Student: The target is glutamine amidotransferase.

Target sequence: MAKIATVITDMFEDVEYTSPKAALEAAGHEVITIDIEAGKEVEGKHGEKVKIDKGIEEVHASEFDALFIPGGFSPDILRADDCIVAFVKTFMDDMKPTFAICHGPQLLITAKTLNGRDATGYKSIQVDLENAGAIFHDEEVFVCQKQLVTSRTPKDLPAFNREIVKLLASKES

Starting minibinder sequence: SNNEIREYSSDEERERYQAELREFLAALQEELAVLMALEKRYKRQGRLTKKLRAIFERNGAFILRHIAWVREALQ

The two are predicted to dock like this:
Amino acid sequence: MAKIATVITDMFEDVEYTSPKAALEAAGHEVITIDIEAGKEVEGKHGEKVKIDKGIEEVHASEFDALFIPGGFSPDILRADDCIVAFVKTFMDDMKPTFAICHGPQLLITAKTLNGRDATGYKSIQVDLENAGAIFHDEEVFVCQKQLVTSRTPKDLPAFNREIVKLLASKES
Amino acid sequence: SNNEIREYSSDEERERYQAELREFLAALQEELAVLMALEKRYKRQGRLTKKLRAIFERNGAFILRHIAWVREALQ
Repeated sequence: MAKIATVITDMFEDVEYTSPKAALEAAGHEVITIDIEAGKEVEGKHGEKVKIDKGIEEVHASEFDALFIPGGFSPDILRADDCIVAFVKTFMDDMKPTFAICHGPQLLITAKTLNGRDATGYKSIQVDLENAGAIFHDEEVFVCQKQLVTSRTPKDLPAFNREIVKLLASKES
Repeated sequence: SNNEIREYSSDEERERYQAELREFLAALQEELAVLMALEKRYKRQGRLTKKLRAIFERNGAFILRHIAWVREALQ
């Protein structure tokens, strides 16, 4: 059983949270939601309500086995917070499993963690990923160095969910 | 499904590229519409803080800049 940190706030892309969460939980993993403050309820672009389990000042990356970043407008809000960005950077610097979909890689860009990395993401951020030093792949899912898993849009969720579950299973043995 | 591999002329490659640009334009226009609807909803609900207004403004400008780029590329 892995403990998964999910950084999420208002205006997340609803299915990009709910679908990977369901897949991770079905595989026996625990998903912990993190925003600035615990106990708040955040709302997705399409009305999904999510209670925040932990505030960023209550946690350290060492408590978690992996990081998950759903898309929407949530990553752009979160990347303005230095504590969130530092938390994200630690996962990438330590080569801990990191999963990001759609606009989720915006956090990886702000954390300055993508130089020389292979990734995908939402089409509108391709240039931003490339300027951050990533090699962009227009594919439904990309797994870089058995650590970073990225996908583009909700239609890619079957591939995304398959690869994140597969990667976590490979780490347990 | 179509298993035949076809060589494309430079005109056909240009047409495929333009089709991809039009699809991207449509996606950007939908993203902008969703952002504008969200801003209106947040304002109506009394949730449009100064911080969130800045987020709506930045993302709106980002989407509009890409729309302009794609339109120029389609000329």

Tutor: Every structure we discuss, and every gain, loss or unchanged result, is computed rather than measured.

Student: What does p.Phe62Asn do to the binder?

Tutor: Predicted affinity is lower. Phe62, on the binder's second helix, rests against target Ser124 and Ile125, while the asparagine candidate cannot be placed reliably. A small polar amide probably cannot cover that surface as the ring does. The starting design stays.

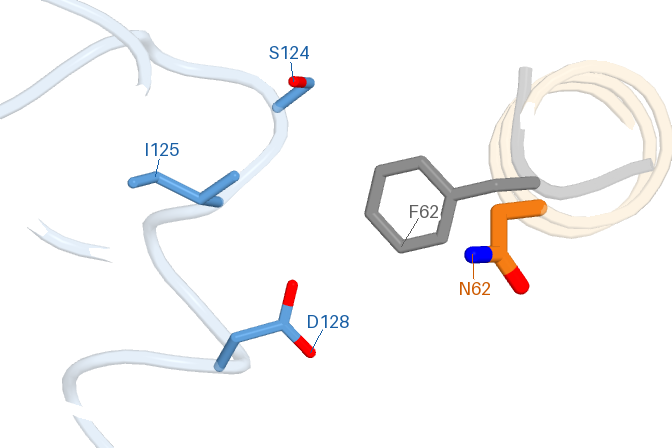
The p.Phe62Asn change, with the old side chain in gray, the new one in orange, and target Ser124, Ile125 and Asp128 in blue. In every panel, a dashed line is a polar contact in that particular model; the text goes by what most predictions agree on, which may be fewer bonds.

Student: And p.Ile55Val?

Tutor: The modelled interface improves greatly, making this the best design so far. Both side chains meet target Ile77 from the second helix, and binder Ile63 now reaches target Phe73. Being one carbon smaller, valine may let the helix settle closer.

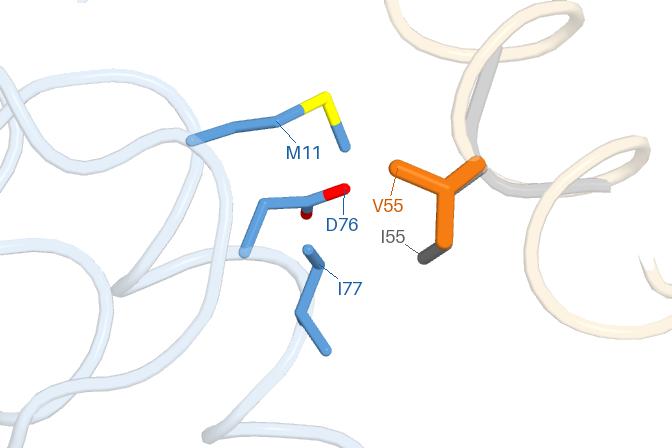
The p.Ile55Val change beside target Met11, Asp76 and Ile77.

Student: Keeping Val55, what about p.Asn3Pro?

Tutor: Predicted affinity is about the same, so the change is not kept. Neither residue holds a contact with the target from this loop near the binder's N-terminus. Binder Ile63 leaves target Phe73 at no evident cost, which suggests that this contact alone does not explain the previous gain.

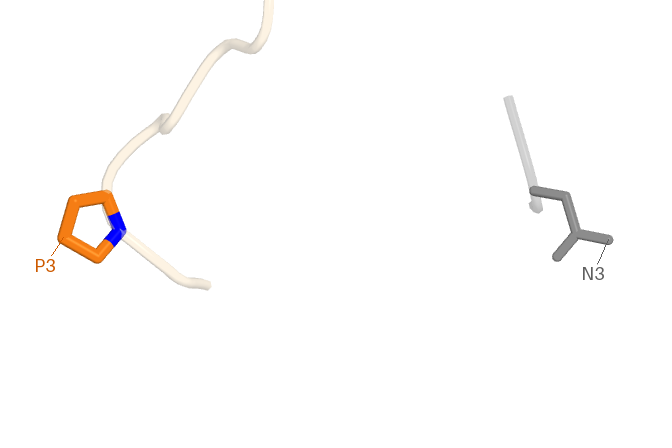
The p.Asn3Pro change, with the old binder laid onto the new pose and no target residue near enough to draw.

Student: How does p.Phe24Thr fare?

Tutor: The modelled interface deteriorates sharply. Phe24, on the binder's first helix, lies against target Lys123 and Ser124, whereas threonine only grazes Lys123. Losing the broad ring is the likely cause. Binder Glu20 also comes near target Asp138, bringing negative charges together.

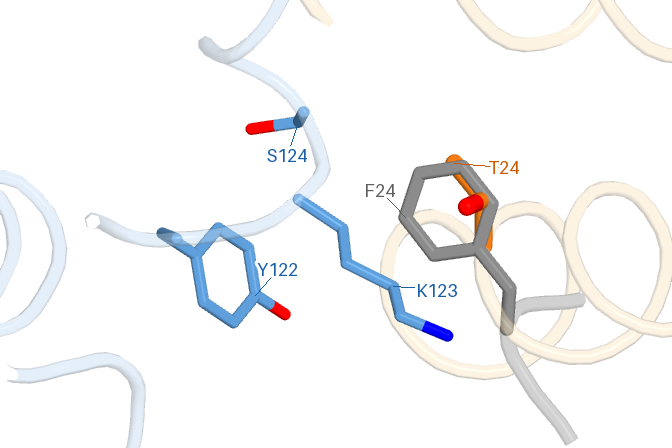
The p.Phe24Thr change with target Tyr122, Lys123 and Ser124.

Student: And p.Phe24Pro at the same position?

Tutor: Predicted affinity is far lower, and no dependable binding arrangement emerges. Proline removes the aromatic surface and lacks the backbone NH used in helical hydrogen bonding, so it may distort the helix as well. The binder keeps Phe24.

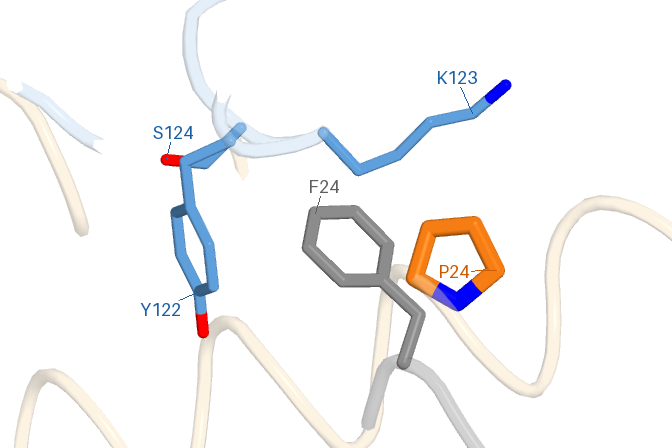
The p.Phe24Pro change with target Tyr122, Lys123 and Ser124.

Student: What happens with p.Glu31Gln?

Tutor: There is a large deterioration in the modelled interface. From the first helix, binder Glu31 sits against target Phe73 and hydrogen-bonds to His103 and Tyr122. Glutamine loses those bonds and merely brushes Phe73 and Tyr122. Since the side chains are similar in size, the site seems to prefer the charged carboxylate, a strong hydrogen-bond acceptor.

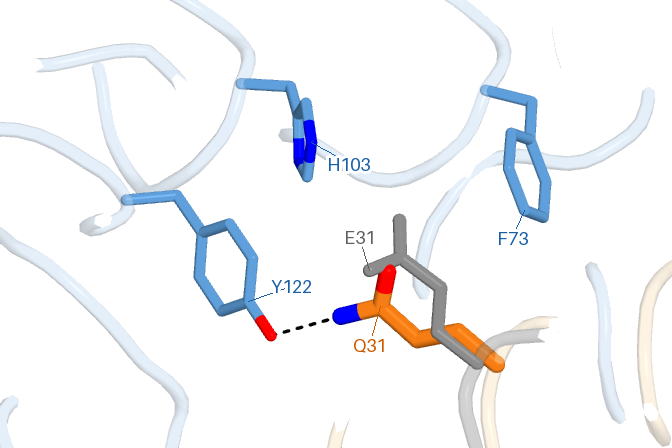
The p.Glu31Gln change among target Phe73, His103 and Tyr122.

Student: What about p.Leu38Arg/p.Tyr42Val/p.Val55Trp?

Tutor: This candidate has much lower predicted affinity, and its placement is uncertain. Beforehand, binder Leu38 nestles against target Met11, Lys45 and Phe73, binder Tyr42 lightly touches target Asp10 and Met11, and binder Val55 meets target Ile77. Adding charge to a largely nonpolar patch, removing a ring or crowding position 55 could each hurt, but their effects cannot be separated.

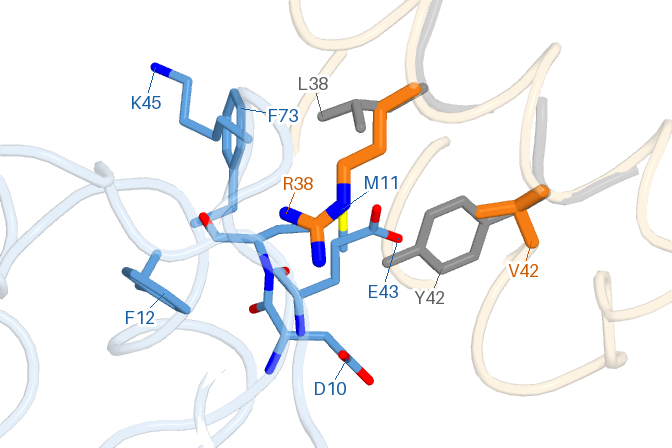
The p.Leu38Arg/p.Tyr42Val changes, laid onto the earlier design's pose, with target Asp10, Met11, Phe12, Glu43, Lys45 and Phe73.

Student: How does p.Phe62Gln compare with the best design so far?

Tutor: Its predicted affinity is far lower. Glutamine hydrogen-bonds to target Asp128 but gives up the ring's packing against Ser124 and Ile125. Binder Arg58 also loses its bond to the backbone of target Asp76. With both amides faring poorly, position 62 appears to need packing surface more than a polar partner.

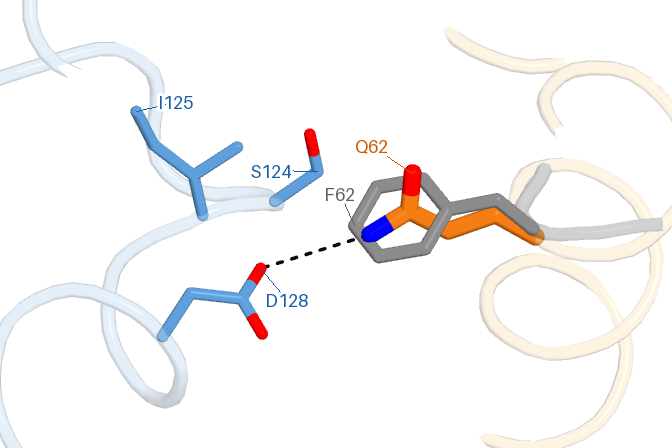
The p.Phe62Gln change near target Ser124, Ile125 and Asp128.

Student: And p.Leu38Trp/p.Arg47Lys/p.His66Gln?

Tutor: The modelled interface deteriorates badly. Tryptophan keeps target Met11 but trades Lys45 and Phe73 for Asp10 and Glu43. In the binder's connecting loop, lysine fails to maintain Arg47's salt bridges to target Asp10 and Glu43, despite its matching charge. Glutamine loses binder His66's hydrogen bond to the backbone of target Ser124.

Binder Tyr42 and Leu52 gain contacts, but binder Glu31 lets go of target Phe73 and His103, and binder Arg58 loses its backbone bond. No single change can be blamed.

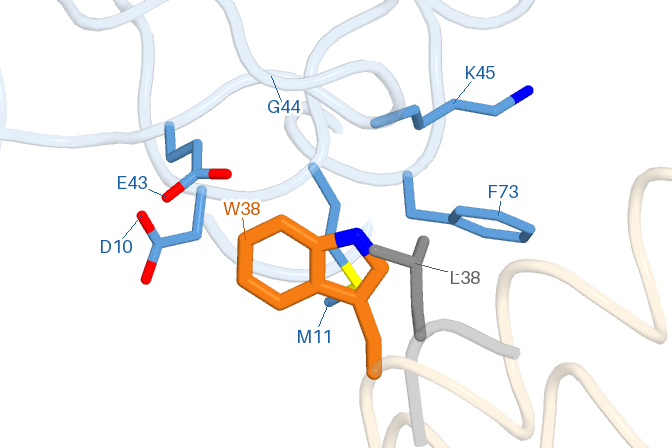
The p.Leu38Trp change with target Asp10, Met11, Glu43, Gly44, Lys45 and Phe73.

Student: What does p.Val34Leu give?

Tutor: Much lower predicted affinity. Val34, on the binder's first helix, fits against target Lys45 and His46, while leucine retains only Lys45. Binder Glu31 loses its bond to target His103, and binder Leu38 leaves target Phe73. The longer side chain may push this stretch of helix out of place.

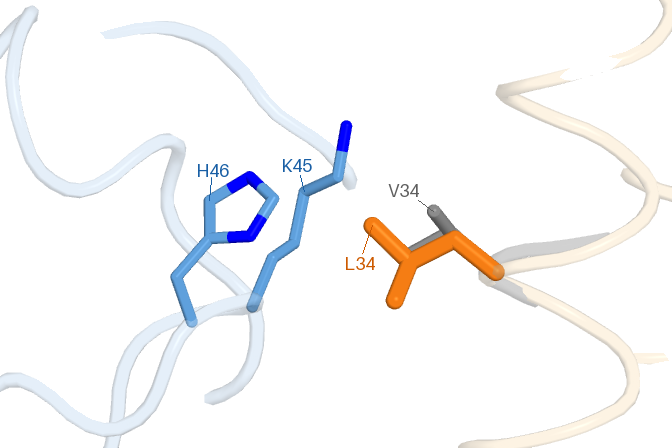
The p.Val34Leu change beside target Lys45 and His46.

Student: How about p.Arg58Tyr?

Tutor: The modelled interface deteriorates markedly. Arg58, on the binder's second helix, forms a salt bridge with target Asp76 and hydrogen-bonds to its backbone. Tyrosine simply leans on that aspartate, so the missing positive charge probably matters. Binder Leu52 gains contact with target Ile77, but binder Glu31 again loses target His103.

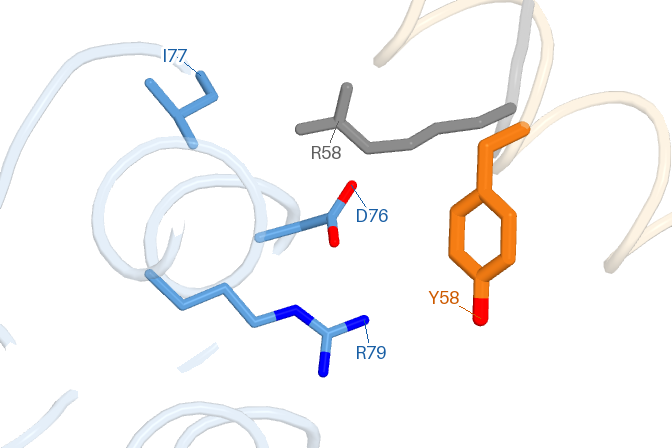
The p.Arg58Tyr change near target Asp76, Ile77 and Arg79.

Student: And p.Leu52Tyr?

Tutor: Predicted affinity is higher. Leu52, on the binder's second helix, only skims target Met11 and Ile77. Tyrosine packs against both and against Asp10, to which it also hydrogen-bonds. A ring tipped with a hydroxyl seems well suited to a nonpolar patch with an acidic edge. The best design so far now carries Tyr52 and Val55.

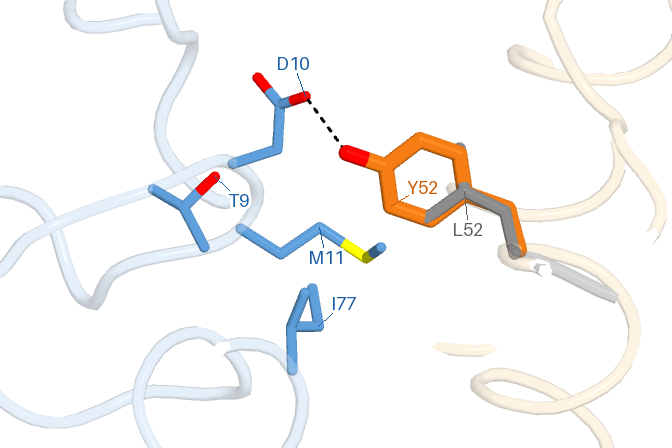
The p.Leu52Tyr change with target Thr9, Asp10, Met11 and Ile77.

Student: What does p.Leu32Tyr do on that background?

Tutor: It leaves the modelled interface essentially unchanged and is not carried forward. Neither residue at this first-helix position engages the target consistently, so the ring presumably has nothing to add.

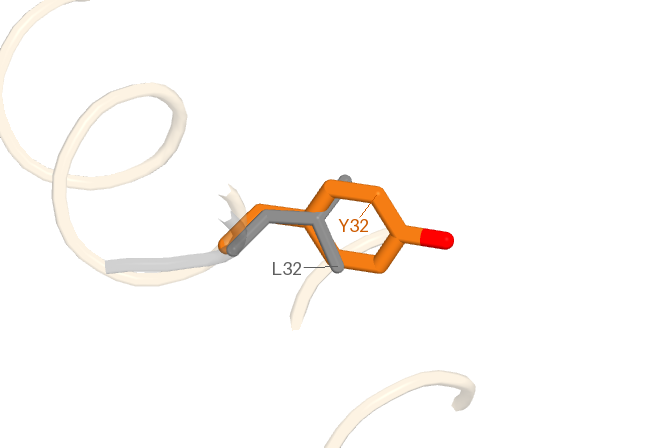
The p.Leu32Tyr change, with no target residue close enough to show.

Student: What if p.Asn3Pro is made with Tyr52 present?

Tutor: Predicted affinity holds roughly steady. Neither asparagine nor proline makes a lasting contact with the target, and the binder retains Asn3.

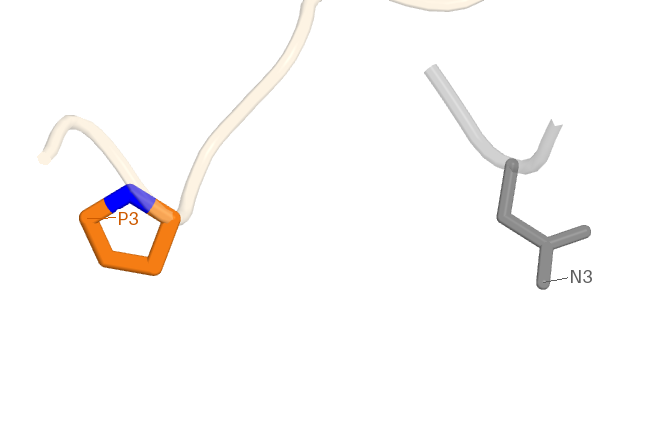
The p.Asn3Pro change, with the old binder superimposed on the new pose and no target residue within drawing range.

Student: And p.Phe56Ile?

Tutor: There is little difference in predicted affinity. Either side chain reaches target Met11 from the second helix, suggesting that a nonpolar residue suffices without a ring. Binder Glu23 gains a salt bridge to target Lys155, and binder Arg41 a hydrogen bond to the backbone of target Gly44, with no net benefit. Binder Phe56 stays.

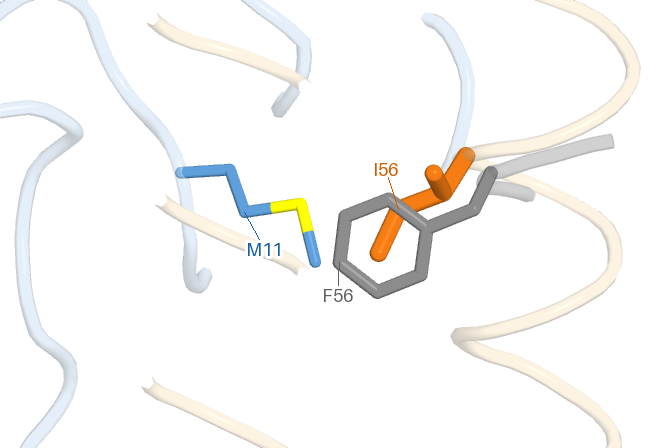
The p.Phe56Ile change beside target Met11.

Student: How does p.Asn3Pro/p.Glu4Tyr/p.Ala27Glu fare?

Tutor: The modelled interface improves, and this becomes the best design so far. On the first helix, binder Ala27 hardly reaches target Tyr122, whereas the longer glutamate hydrogen-bonds to it. Binder positions 3 and 4, previously unengaged, now meet the target: proline rests on Val127, and tyrosine grazes Lys123 and Ser124. The gain comes despite binder Glu20 approaching the like-charged target Asp138.

The new hydrogen bond is a plausible contributor, but no candidate isolates it. Proline is neutral alone, though it might help in this combination.

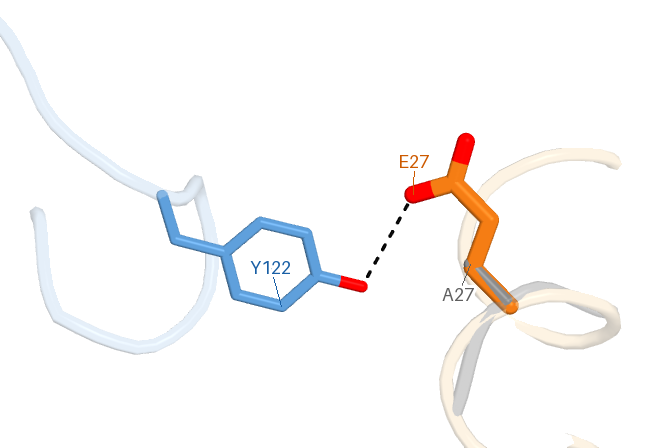
The p.Ala27Glu change beside target Tyr122.

Student: With those changes kept, what about p.Glu31Arg?

Tutor: Predicted affinity is lower, and the binder sits differently on the target. Arginine still touches target Phe73 and now packs and forms a salt bridge with Asp76, but it loses the His103 bond and lies near the target's positive Arg79. Together with the glutamine result, this points to a preference for an acidic side chain.

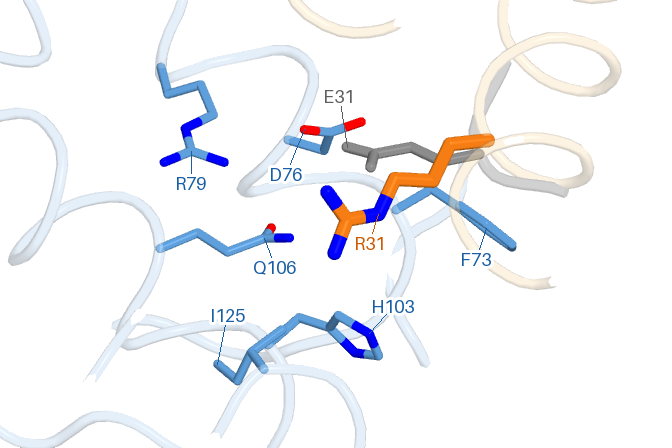
The p.Glu31Arg change, with the old binder laid onto the new pose, among target Phe73, Asp76, Arg79, His103, Gln106 and Ile125.

Student: And p.Tyr52Ile/p.Val55Phe/p.Asn59Arg?

Tutor: The modelled interface deteriorates. Isoleucine loses binder Tyr52's hold on target Asp10 and Met11. Phenylalanine spreads beyond target Ile77 to Met11, Phe73 and Asp76. Arginine, also on the second helix, keeps target Phe73, replaces asparagine's hydrogen bond to Asp76 with a salt bridge, and bonds to His103.

Elsewhere, binder Val34 and Ile63 lose target His46 and Phe73, respectively, although binder Glu20 moves clear of target Asp138. The missing tyrosine or the added bulk may outweigh the new contacts, but this candidate cannot tell us which.

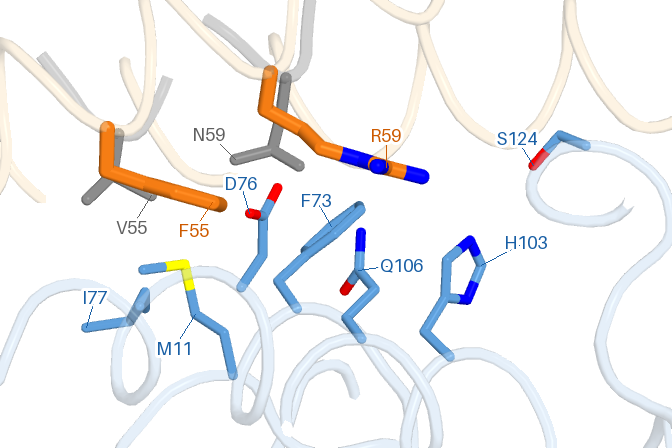
The p.Val55Phe/p.Asn59Arg changes with target Met11, Phe73, Asp76, Ile77, His103, Gln106 and Ser124.

Student: Which design is best overall?

Tutor: The one carrying p.Asn3Pro/p.Glu4Tyr/p.Ala27Glu/p.Leu52Tyr/p.Ile55Val. Its predicted affinity is far higher than the starting design's, and its interface is modelled with confidence.

Its sequence is: SNPYIREYSSDEERERYQAELREFLAELQEELAVLMALEKRYKRQGRLTKKYRAVFERNGAFILRHIAWVREALQ

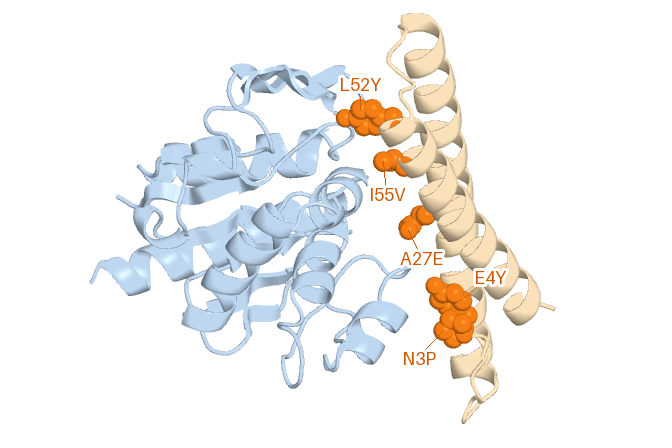
The whole final complex, with the target in pale blue, the binder in pale orange, and side chains that differ from the start as orange spheres.

Student: So what does this target want from a binder?

Tutor: The predictions favor closely fitted nonpolar side chains over target Met11, Phe73 and Ile77, supplied by binder Leu35, Leu38, Val55, Phe56 and Ile63. Size matters: valine is preferred to isoleucine at binder position 55, and to leucine at 34, beside target Lys45 and His46. Position 56 also accepts isoleucine. Aromatic rings are favored at binder positions 24 and 62, against the target loop around Ser124, and tyrosine at 52, where it can both pack and hydrogen-bond to target Asp10.

Among polar contacts, they favor binder Glu31 facing target His103 and binder Arg58 facing target Asp76. The best design also pairs binder Arg47 with target Asp10 and Glu43, and binder Glu27, Asn59 and His66 with target Tyr122, Asp76 and Ser124, respectively, although those positions are varied only in combinations.

The predictions argue against replacing the rings at 24 and 62 with smaller polar residues, putting proline at 24, removing the charge at 31 or 58, or enlarging the valines. A new contact seems worth having mainly when the surrounding packing and hydrogen bonds survive it.